# Nanobody variants against a carboxymuconolactone decarboxylase family protein

Target, a carboxymuconolactone decarboxylase family protein from Bacteroidota: MKDKPPKRFQQFTEKYPEIAKAYFELGEAVHKAGPLDDRTRALVKIAISGASRQEGGFHAHVRKARMLGISKEEIQHVVLLSLPTLGFPTMMMLLSWVDDVFDKD

Starting nanobody, numbered sequentially along the chain: DVQLVESGGGLVQAGGSLRLSCAASGFTLIYDWMYWGRQAPGKGREWVSGIEPGGSDKAYASSVKGRFTISRDNAKNTLYLQMNNLKPEDTALYYCAREDVFGDRPSELYWGQGTQVTVSS

The two are predicted to dock like this:
């Protein structure tokens, strides 16, 4: 078990429980609002978190996609599709974040 | 300090059921990405199931989909894995994990010590 520094996010949810509840309820509503299957949602969430440069979220969505049986090649293709819009340095960063999951897990 | 303690493992005959528990302390489990993984003797680690914050978005490895159910109990700050129709191939050390998505160490996984599940034919 690793020692942990204080968690800013956990402190936030404890201080503002109504905001935290509302935020996660919004996520639940969004999850249920449409017909996309698990694989499609996972790929879309990788793209969204990558475009927003949310490293933690991106890693989590890549891990979930892998658990669903989505190949590294498919996930890399999602990242490649970002190049014309996000630019080369950002796309390369995202490729490294894919490697973080596949190499560290 | 973050701590994850698994329990509920044991010896069970093929076709049987077990429910694993993962008691969490040092954080509020519902707001984190939580996972179950397993490692069979002589094999690499394999992800089994995951659950996003809030609890509706769940994922399962194809080998367990339809047989295993991940869930959490917010009042007890505990993650569960209900395992039905167990097969000898499910024999492994099962451990829960927490992913530090929003914290100071993004992508870092925090693991429990594991609980052994043995499925006899």
């Amino acid at each position: 078990m690793k020692d942990k520094p204080p968690k800013r996010f956990q402190q936030f949810t404890e201080k503002y429980p109504e905001i935290a509840k509302a935020y996660f309820e919004l996520g639940e509503a969004v999850h249920k609002a449409g017909p996309l299957d698990d694989r499609t949602r996972a790929l879309v969430k990788i793209a969204i978190s990558g475009a927003s440069r949310q490293e933690g979220g991106f890693h989590a969505h890549v891990r979930k996609a892998r658990m669903l049986g989505i190949s590294k090649e498919e996930i890399q293709h999602v990242v490649l599709l970002s190049l014309p819009t996000l630019g080369f340095p950002t796309m390369m960063m995202l490729l490294s974040w894919v490697d973080d999951v596949f190499d560290k897990d | 300090d973050v701590q994850l303690v698994e329990s509920g493992g044991g010896l069970v005959q093929a076709g049987g059921s077990l429910r694993l528990s993962c008691a969490a302390s040092g954080f509020t489990l519902i707001y984190d990405w939580m996972y179950w993984g397993r490692q069979a003797p002589g094999k690499g680690r394999e992800w089994v199931s995951g659950i996003e914050p809030g609890g509706s978005d769940k994922a399962y490895a194809s080998s367990v989909k339809g047989r295993f159910t991940i869930s959490r109990d917010n009042a007890k700050n505990t993650l569960y894995l209900q395992m039905n129709n167990l097969k000898p191939e499910d024999t492994a050390l099962y451990y829960c994990a927490r992913e530090d998505v929003f914290g100071d160490r993004p992508s870092e996984l925090y693991w429990g010590q594991g609980t052994q599940v043995t499925v006899s034919s």

All structures and binding outcomes here are computed predictions, not assay results.

## Ala59Ile

The Ala59Ile variant looks like a step backward in predicted binding. In CDR2, Ala59 fits against target Lys64, Met67 and Leu68. With isoleucine, the complex cannot be modelled reliably, perhaps because a branched side chain crowds a space suited to a methyl group. The starting sequence remains the working design.

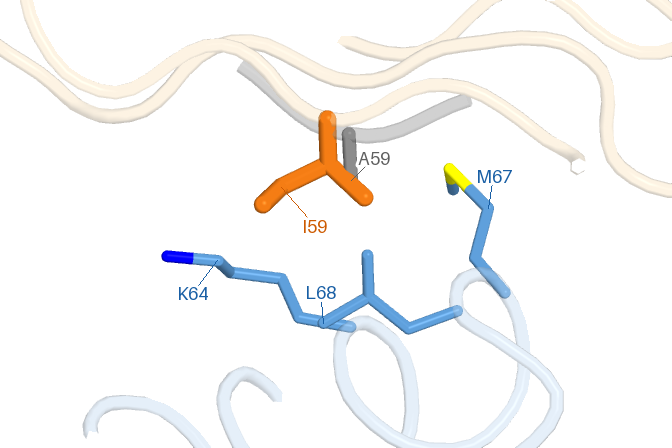
Ala59Ile, with the old side chain in gray, the new one in orange, and target Lys64, Met67 and Leu68 in blue. These views use one predicted model apiece and draw its polar contacts as dashes; some don't hold up in repeat predictions, and the text doesn't count them.

## Ile30Ser + Asp57Ser + Glu108Lys

When Ile30Ser + Asp57Ser + Glu108Lys is introduced, predicted binding weakens. Ile30 has no stable contact, but Asp57 hydrogen-bonds to target His31 and forms salt bridges with target Arg41, Lys45 and Lys64, while Glu108 pairs with target Lys2. The variant's placement is uncertain. Lost charge pairing is a plausible cause, though no single replacement can be blamed, and none is kept.

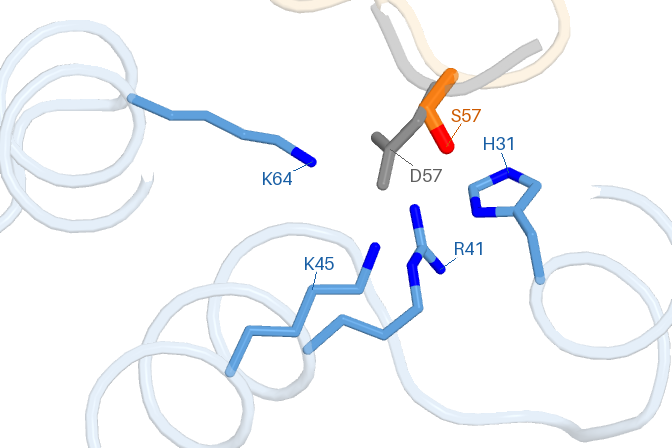
Asp57Ser, overlaid on the earlier design's pose, with target His31, Arg41, Lys45 and Lys64.

## Tyr110Leu

If Tyr110Leu is applied, binding is expected to stay flat. The CDR3 tyrosine lies against target Lys2 and Lys4, whereas leucine finds no lasting partner. These contacts near the target's N-terminus therefore seem dispensable. The working design keeps tyrosine.

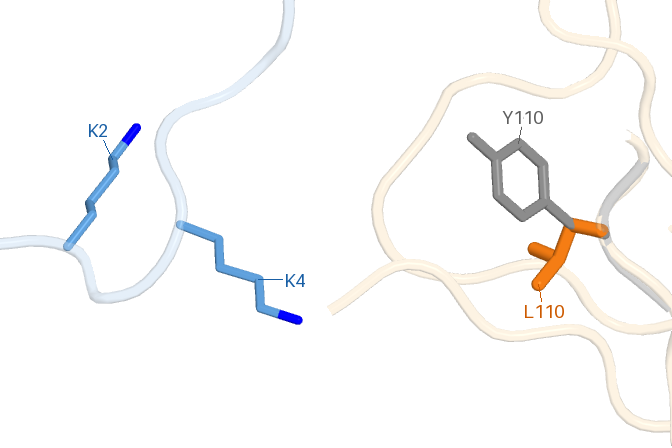
Tyr110Leu with target Lys2 and Lys4.

## Gly55Thr

Note on Gly55Thr: predicted binding goes up. Gly55 in CDR2 only grazes target Glu28, while threonine rests against both Gly27 and Glu28 of that helix. A small side chain probably fills space that glycine leaves empty. Thr55 joins the working design.

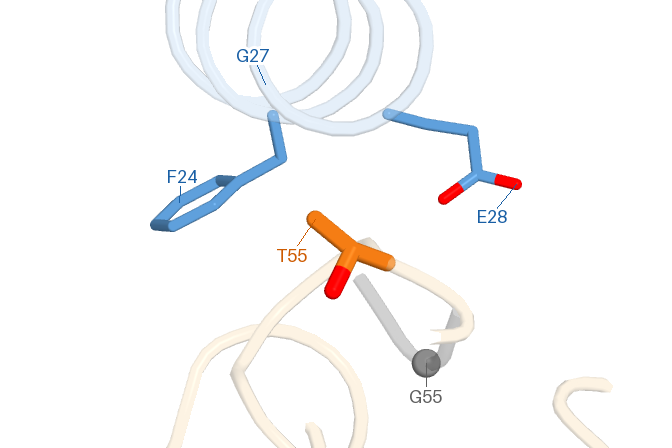
Gly55Thr with target Phe24, Gly27 and Glu28.

## Tyr35Asp + Val101Leu + Phe102Val

The Tyr35Asp + Val101Leu + Phe102Val variant looks like a large step backward in predicted binding. Beforehand, Tyr35 contacts target Arg63 and Met67, Val101 meets target Gly56, and Phe102 lies against target Phe9 and Phe24. No dependable arrangement emerges afterward. Removing two aromatic rings may strip away important packing, but the individual effects cannot be separated. The set is dropped.

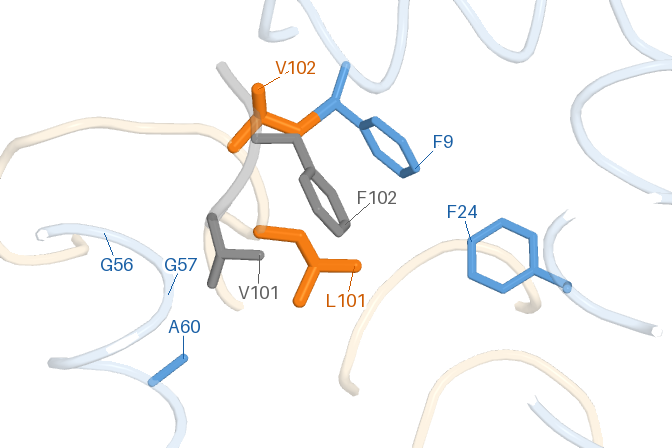
Val101Leu + Phe102Val with target Phe9, Phe24, Gly56, Gly57 and Ala60.

## Arg98Asp + Asp104Lys + Tyr110Phe

When Arg98Asp + Asp104Lys + Tyr110Phe is introduced, predicted binding is essentially unchanged. Within CDR3, Asp98 gains a salt bridge to target Lys7 where arginine had no regular partner, and Lys104 loses the aspartate's faint contact with target Pro6. Phe110, lacking a hydroxyl, gives up a hydrogen bond to target Lys7 and joins binder Val2 against target Lys4. These exchanges may cancel or simply matter little, and they are not carried forward.

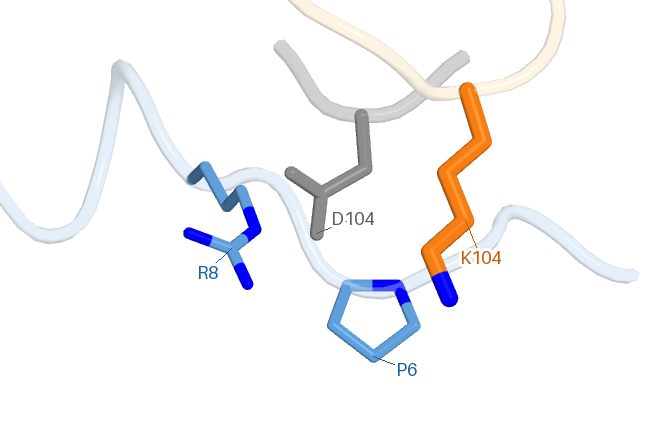
Asp104Lys with target Pro6 and Arg8.

## Asp32Tyr

If Asp32Tyr is applied, modelled binding stays level. In CDR1, the new ring settles on target Phe9, which aspartate hardly reaches. Binder Phe102 gains contact with target Pro6, and the CDR3 backbone hydrogen-bonds to target Glu55 and Gly56, while Thr55 loses target Gly27. The added contacts bring no evident benefit, so Asp32 stays.

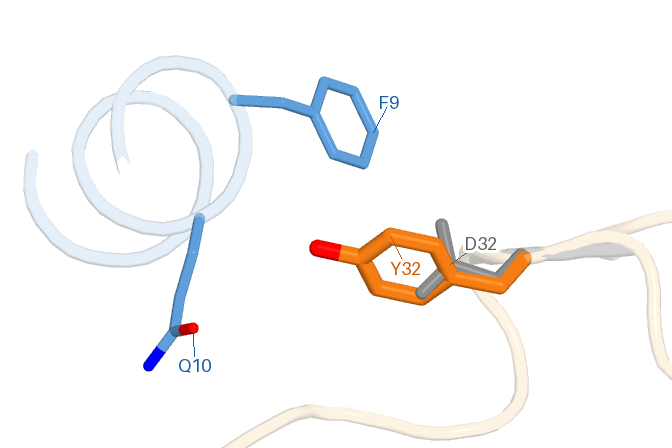
Asp32Tyr with target Phe9 and Gln10.

## Glu52Asp

Note on Glu52Asp: predicted binding goes down. Either acid at this CDR2 position forms salt bridges with target Lys45 and Lys64 and leans on the latter, so the contacts do not explain the loss. The shorter aspartate may reach the lysines with poorer geometry. Glu52 is retained.

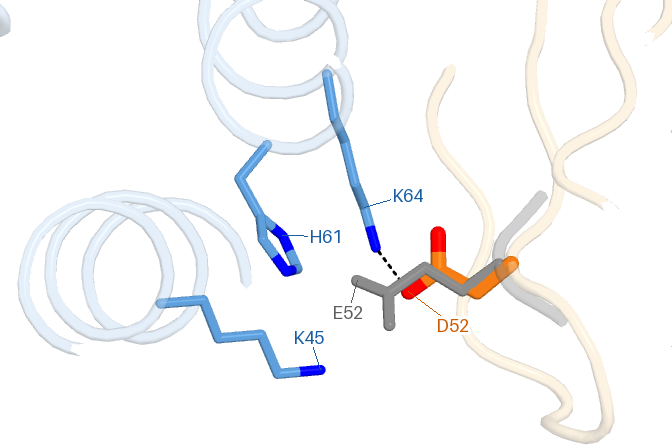
Glu52Asp with target Lys45, His61 and Lys64.

## Pro53Asp + Asp57Ser

Honestly, Pro53Asp + Asp57Ser looks like a major setback for predicted binding. Pro53 sits against target Phe24. Asp57, although near the like charge of target Asp38, pairs with target Arg41, Lys45 and Lys64. The variant cannot be placed with confidence and is discarded. It plausibly suffers from adding charge beside an aromatic surface while removing charge from a basic patch.

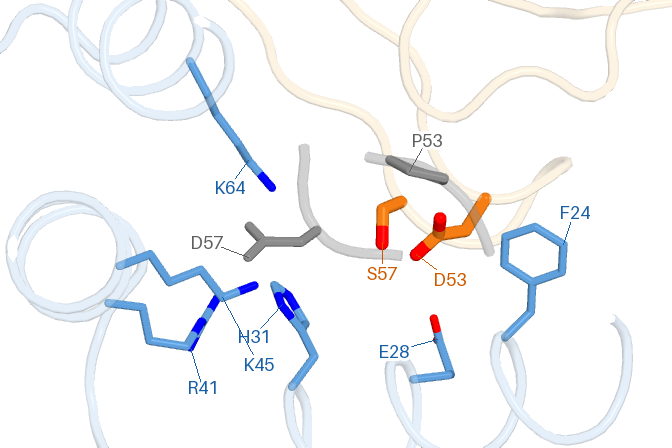
Pro53Asp + Asp57Ser with target Phe24, Glu28, His31, Arg41, Lys45 and Lys64.

## Ser56Asn + Leu109Ile

When Ser56Asn + Leu109Ile is introduced, predicted binding improves. In CDR2, Asn56 loses the serine's hydrogen bonds to target Glu28, and CDR3 residue 109 only brushes target Arg63 in either form. Binder Thr55 trades target Glu28 for His31, Glu52 loses its packing against target Lys64, and Asp57 loses its bridge to target Lys45. These changes, mostly losses, do not account for the gain. Both replacements enter the working design.

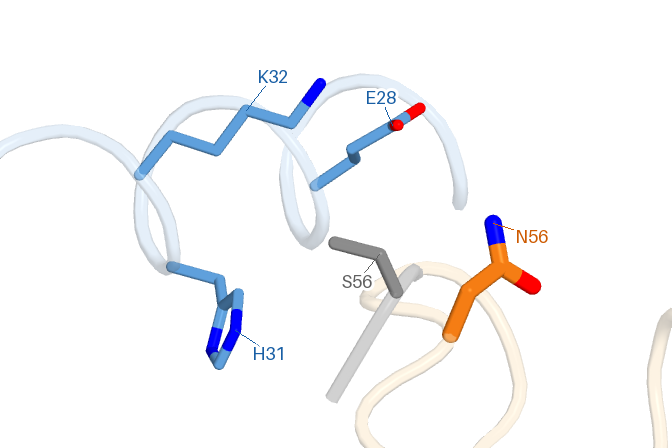
Ser56Asn with target Glu28, His31 and Lys32.

## Asp32Trp + Phe102Tyr

If Asp32Trp + Phe102Tyr is applied, binding is predicted to fall sharply. Trp32 covers target Pro6 and Phe9, where aspartate only skims the latter. Residue 102 leaves target Phe9 and Phe24 for Pro6, and the CDR3 backbone gains hydrogen bonds to target Glu55 and Gly56. Either the bulky indole or the added hydroxyl could displace the loop from its aromatic partners. Neither is kept.

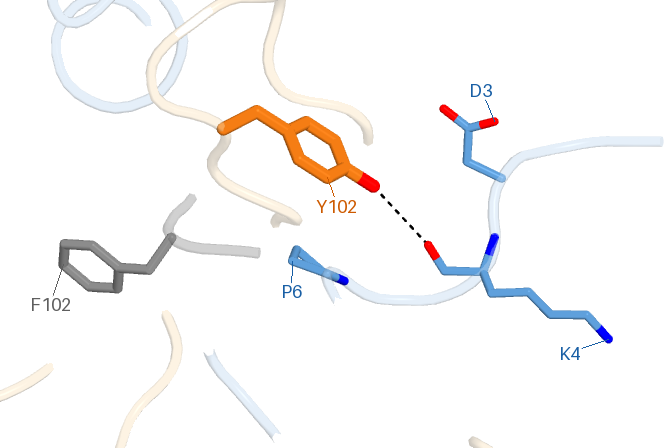
Phe102Tyr, with the old binder overlaid on the new pose, and target Asp3, Lys4 and Pro6.

## Lys58Thr

Note on Lys58Thr: computed binding stays put. Neither side chain at this CDR2 position consistently touches the target, which probably explains why losing the charge matters little. The working design is unchanged.

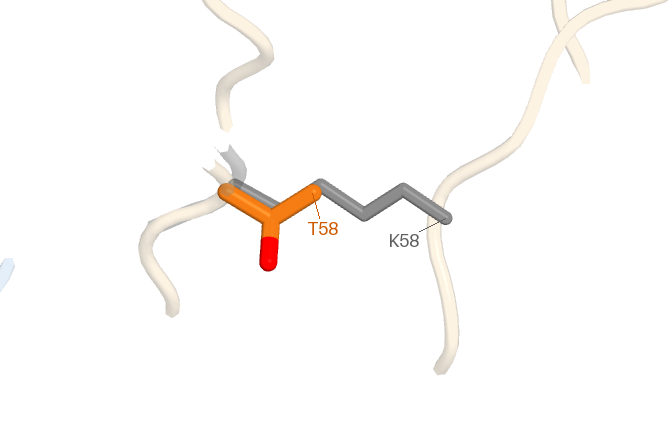
Lys58Thr, with no target residue near enough to show.

## Asp32Pro + Gly54Met

The Asp32Pro + Gly54Met variant looks much weaker in the predictions. Pro32 loses a marginal contact with target Phe9. In CDR2, Gly54 lightly touches target Phe24 and Glu28, whereas methionine lies across target Tyr23 and Phe24. Binder Phe102 loses target Phe9 and Phe24 as the CDR3 backbone bonds to target Glu55 and Gly56. Methionine may compete with that ring for space. The pair is set aside.

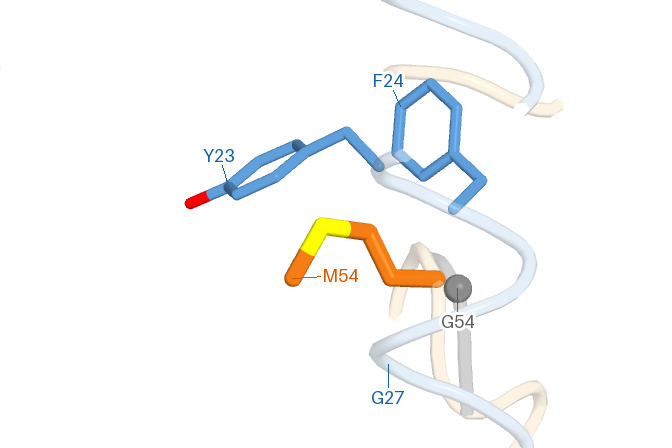
Gly54Met with target Tyr23, Phe24 and Gly27.

## Thr28Leu + Gly54Met

When Thr28Leu + Gly54Met is introduced, predicted binding is greatly weakened. Leu28 in CDR1 just reaches target Gln10 and Thr13, where threonine has no persistent contact. Met54 again occupies target Tyr23 and Phe24, and binder Phe102 again loses the latter. The repetition casts suspicion on methionine, although it is never tested alone. Both replacements are dropped.

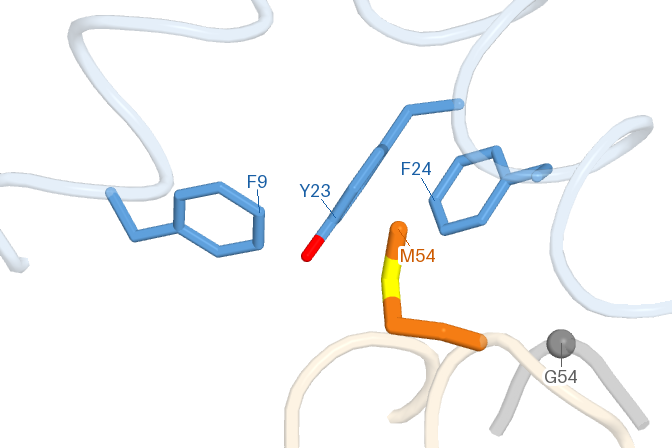
Gly54Met with target Phe9, Tyr23 and Phe24.

## Tyr31Leu + Pro53Tyr + Asp104Tyr

If Tyr31Leu + Pro53Tyr + Asp104Tyr is applied, binding is expected to go down. Leu31 in CDR1 keeps target Phe9, Thr13 and Phe24 but exchanges Ala20 for Gln10. Tyr53 touches target Phe9 as well as Phe24, and Tyr104 abandons a salt bridge with target Arg8 to lie against target Arg53 and Gln54. Binder Phe102 once more loses target Phe24, possibly through crowding, but the cause is not isolated. The working design stands.

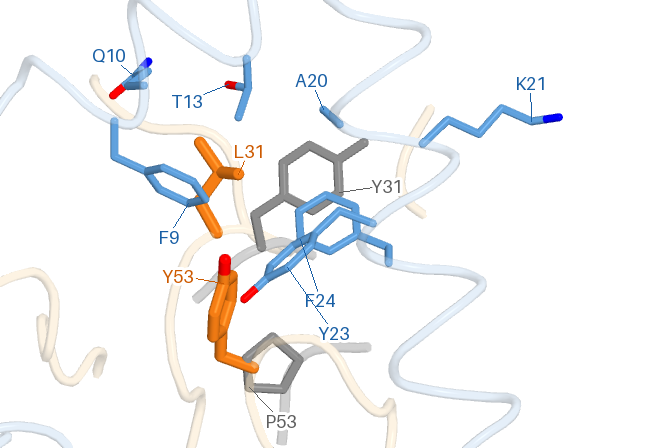
Tyr31Leu + Pro53Tyr with target Phe9, Gln10, Thr13, Ala20 and Phe24.

## Ile30Asn + Asn56Ser + Lys58Thr

Note on Ile30Asn + Asn56Ser + Lys58Thr: predicted binding goes up. Restoring Ser56 turns a glancing contact with target Glu28 back into hydrogen bonds. Binder Glu52 and Thr55 regain packing against target Lys64 and Glu28, respectively, and Asp57 recovers its bridge to target Lys45. At previously unengaged positions, Asn30 grazes target Phe24 and Thr58 grazes target Lys64 and Leu68.

A better-seated CDR2 may contribute, but serine cannot take sole credit, especially as an earlier improved variant removes it. All three replacements are kept.

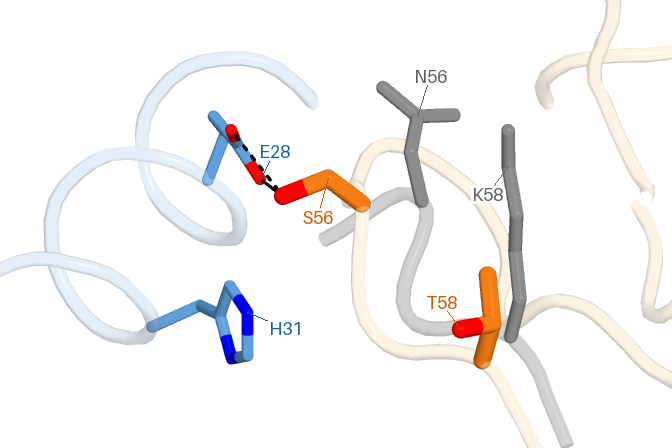
Asn56Ser + Lys58Thr with target Glu28 and His31.

## Ile30Asn + Gly55Thr + Lys58Thr + Leu109Ile

These net replacements give the best design overall, with a confidently modelled interface and far better predicted binding than the start.

Final sequence: DVQLVESGGGLVQAGGSLRLSCAASGFTLNYDWMYWGRQAPGKGREWVSGIEPGTSDTAYASSVKGRFTISRDNAKNTLYLQMNNLKPEDTALYYCAREDVFGDRPSEIYWGQGTQVTVSS

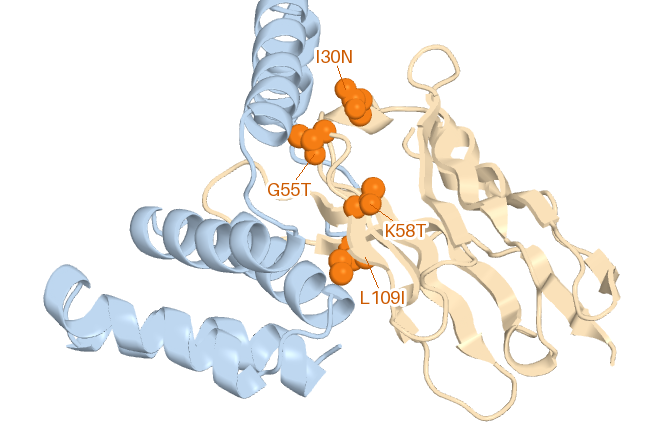
The final complex, with the target in pale blue, the binder in pale orange and side chains that differ from the start as orange spheres.

## What the target wants from a binder

The predictions favor an acidic CDR2 facing target Arg41, Lys45 and Lys64, with glutamate at binder position 52 and aspartate at 57. Compact residues suit the surrounding positions: Thr55 against target Gly27, Glu28 and His31, and Ala59 against target Lys64, Met67 and Leu68. Binder Ser56 hydrogen-bonds to target Glu28, though asparagine also appears in an improved variant.

They also favor aromatic Tyr31 and Phe102 against target Phe9 and Phe24, with binder Pro53 and Gly54 leaving room nearby. In the final model, binder Trp33, Tyr35 and Trp47 cover the target helix from Ala60 to Met67, and Glu99 pairs with target Arg63, although none of these is varied alone.

The predictions argue against isoleucine at binder position 59 or a shorter acid at 52, and against combinations that remove Asp57, put bulk or charge at 53, or put methionine at 54. Changing contacts with the target's N-terminal lysines offers little. Every variant in which binder residue 102 parts from target Phe24 has weaker predicted binding, whatever contacts it gains elsewhere.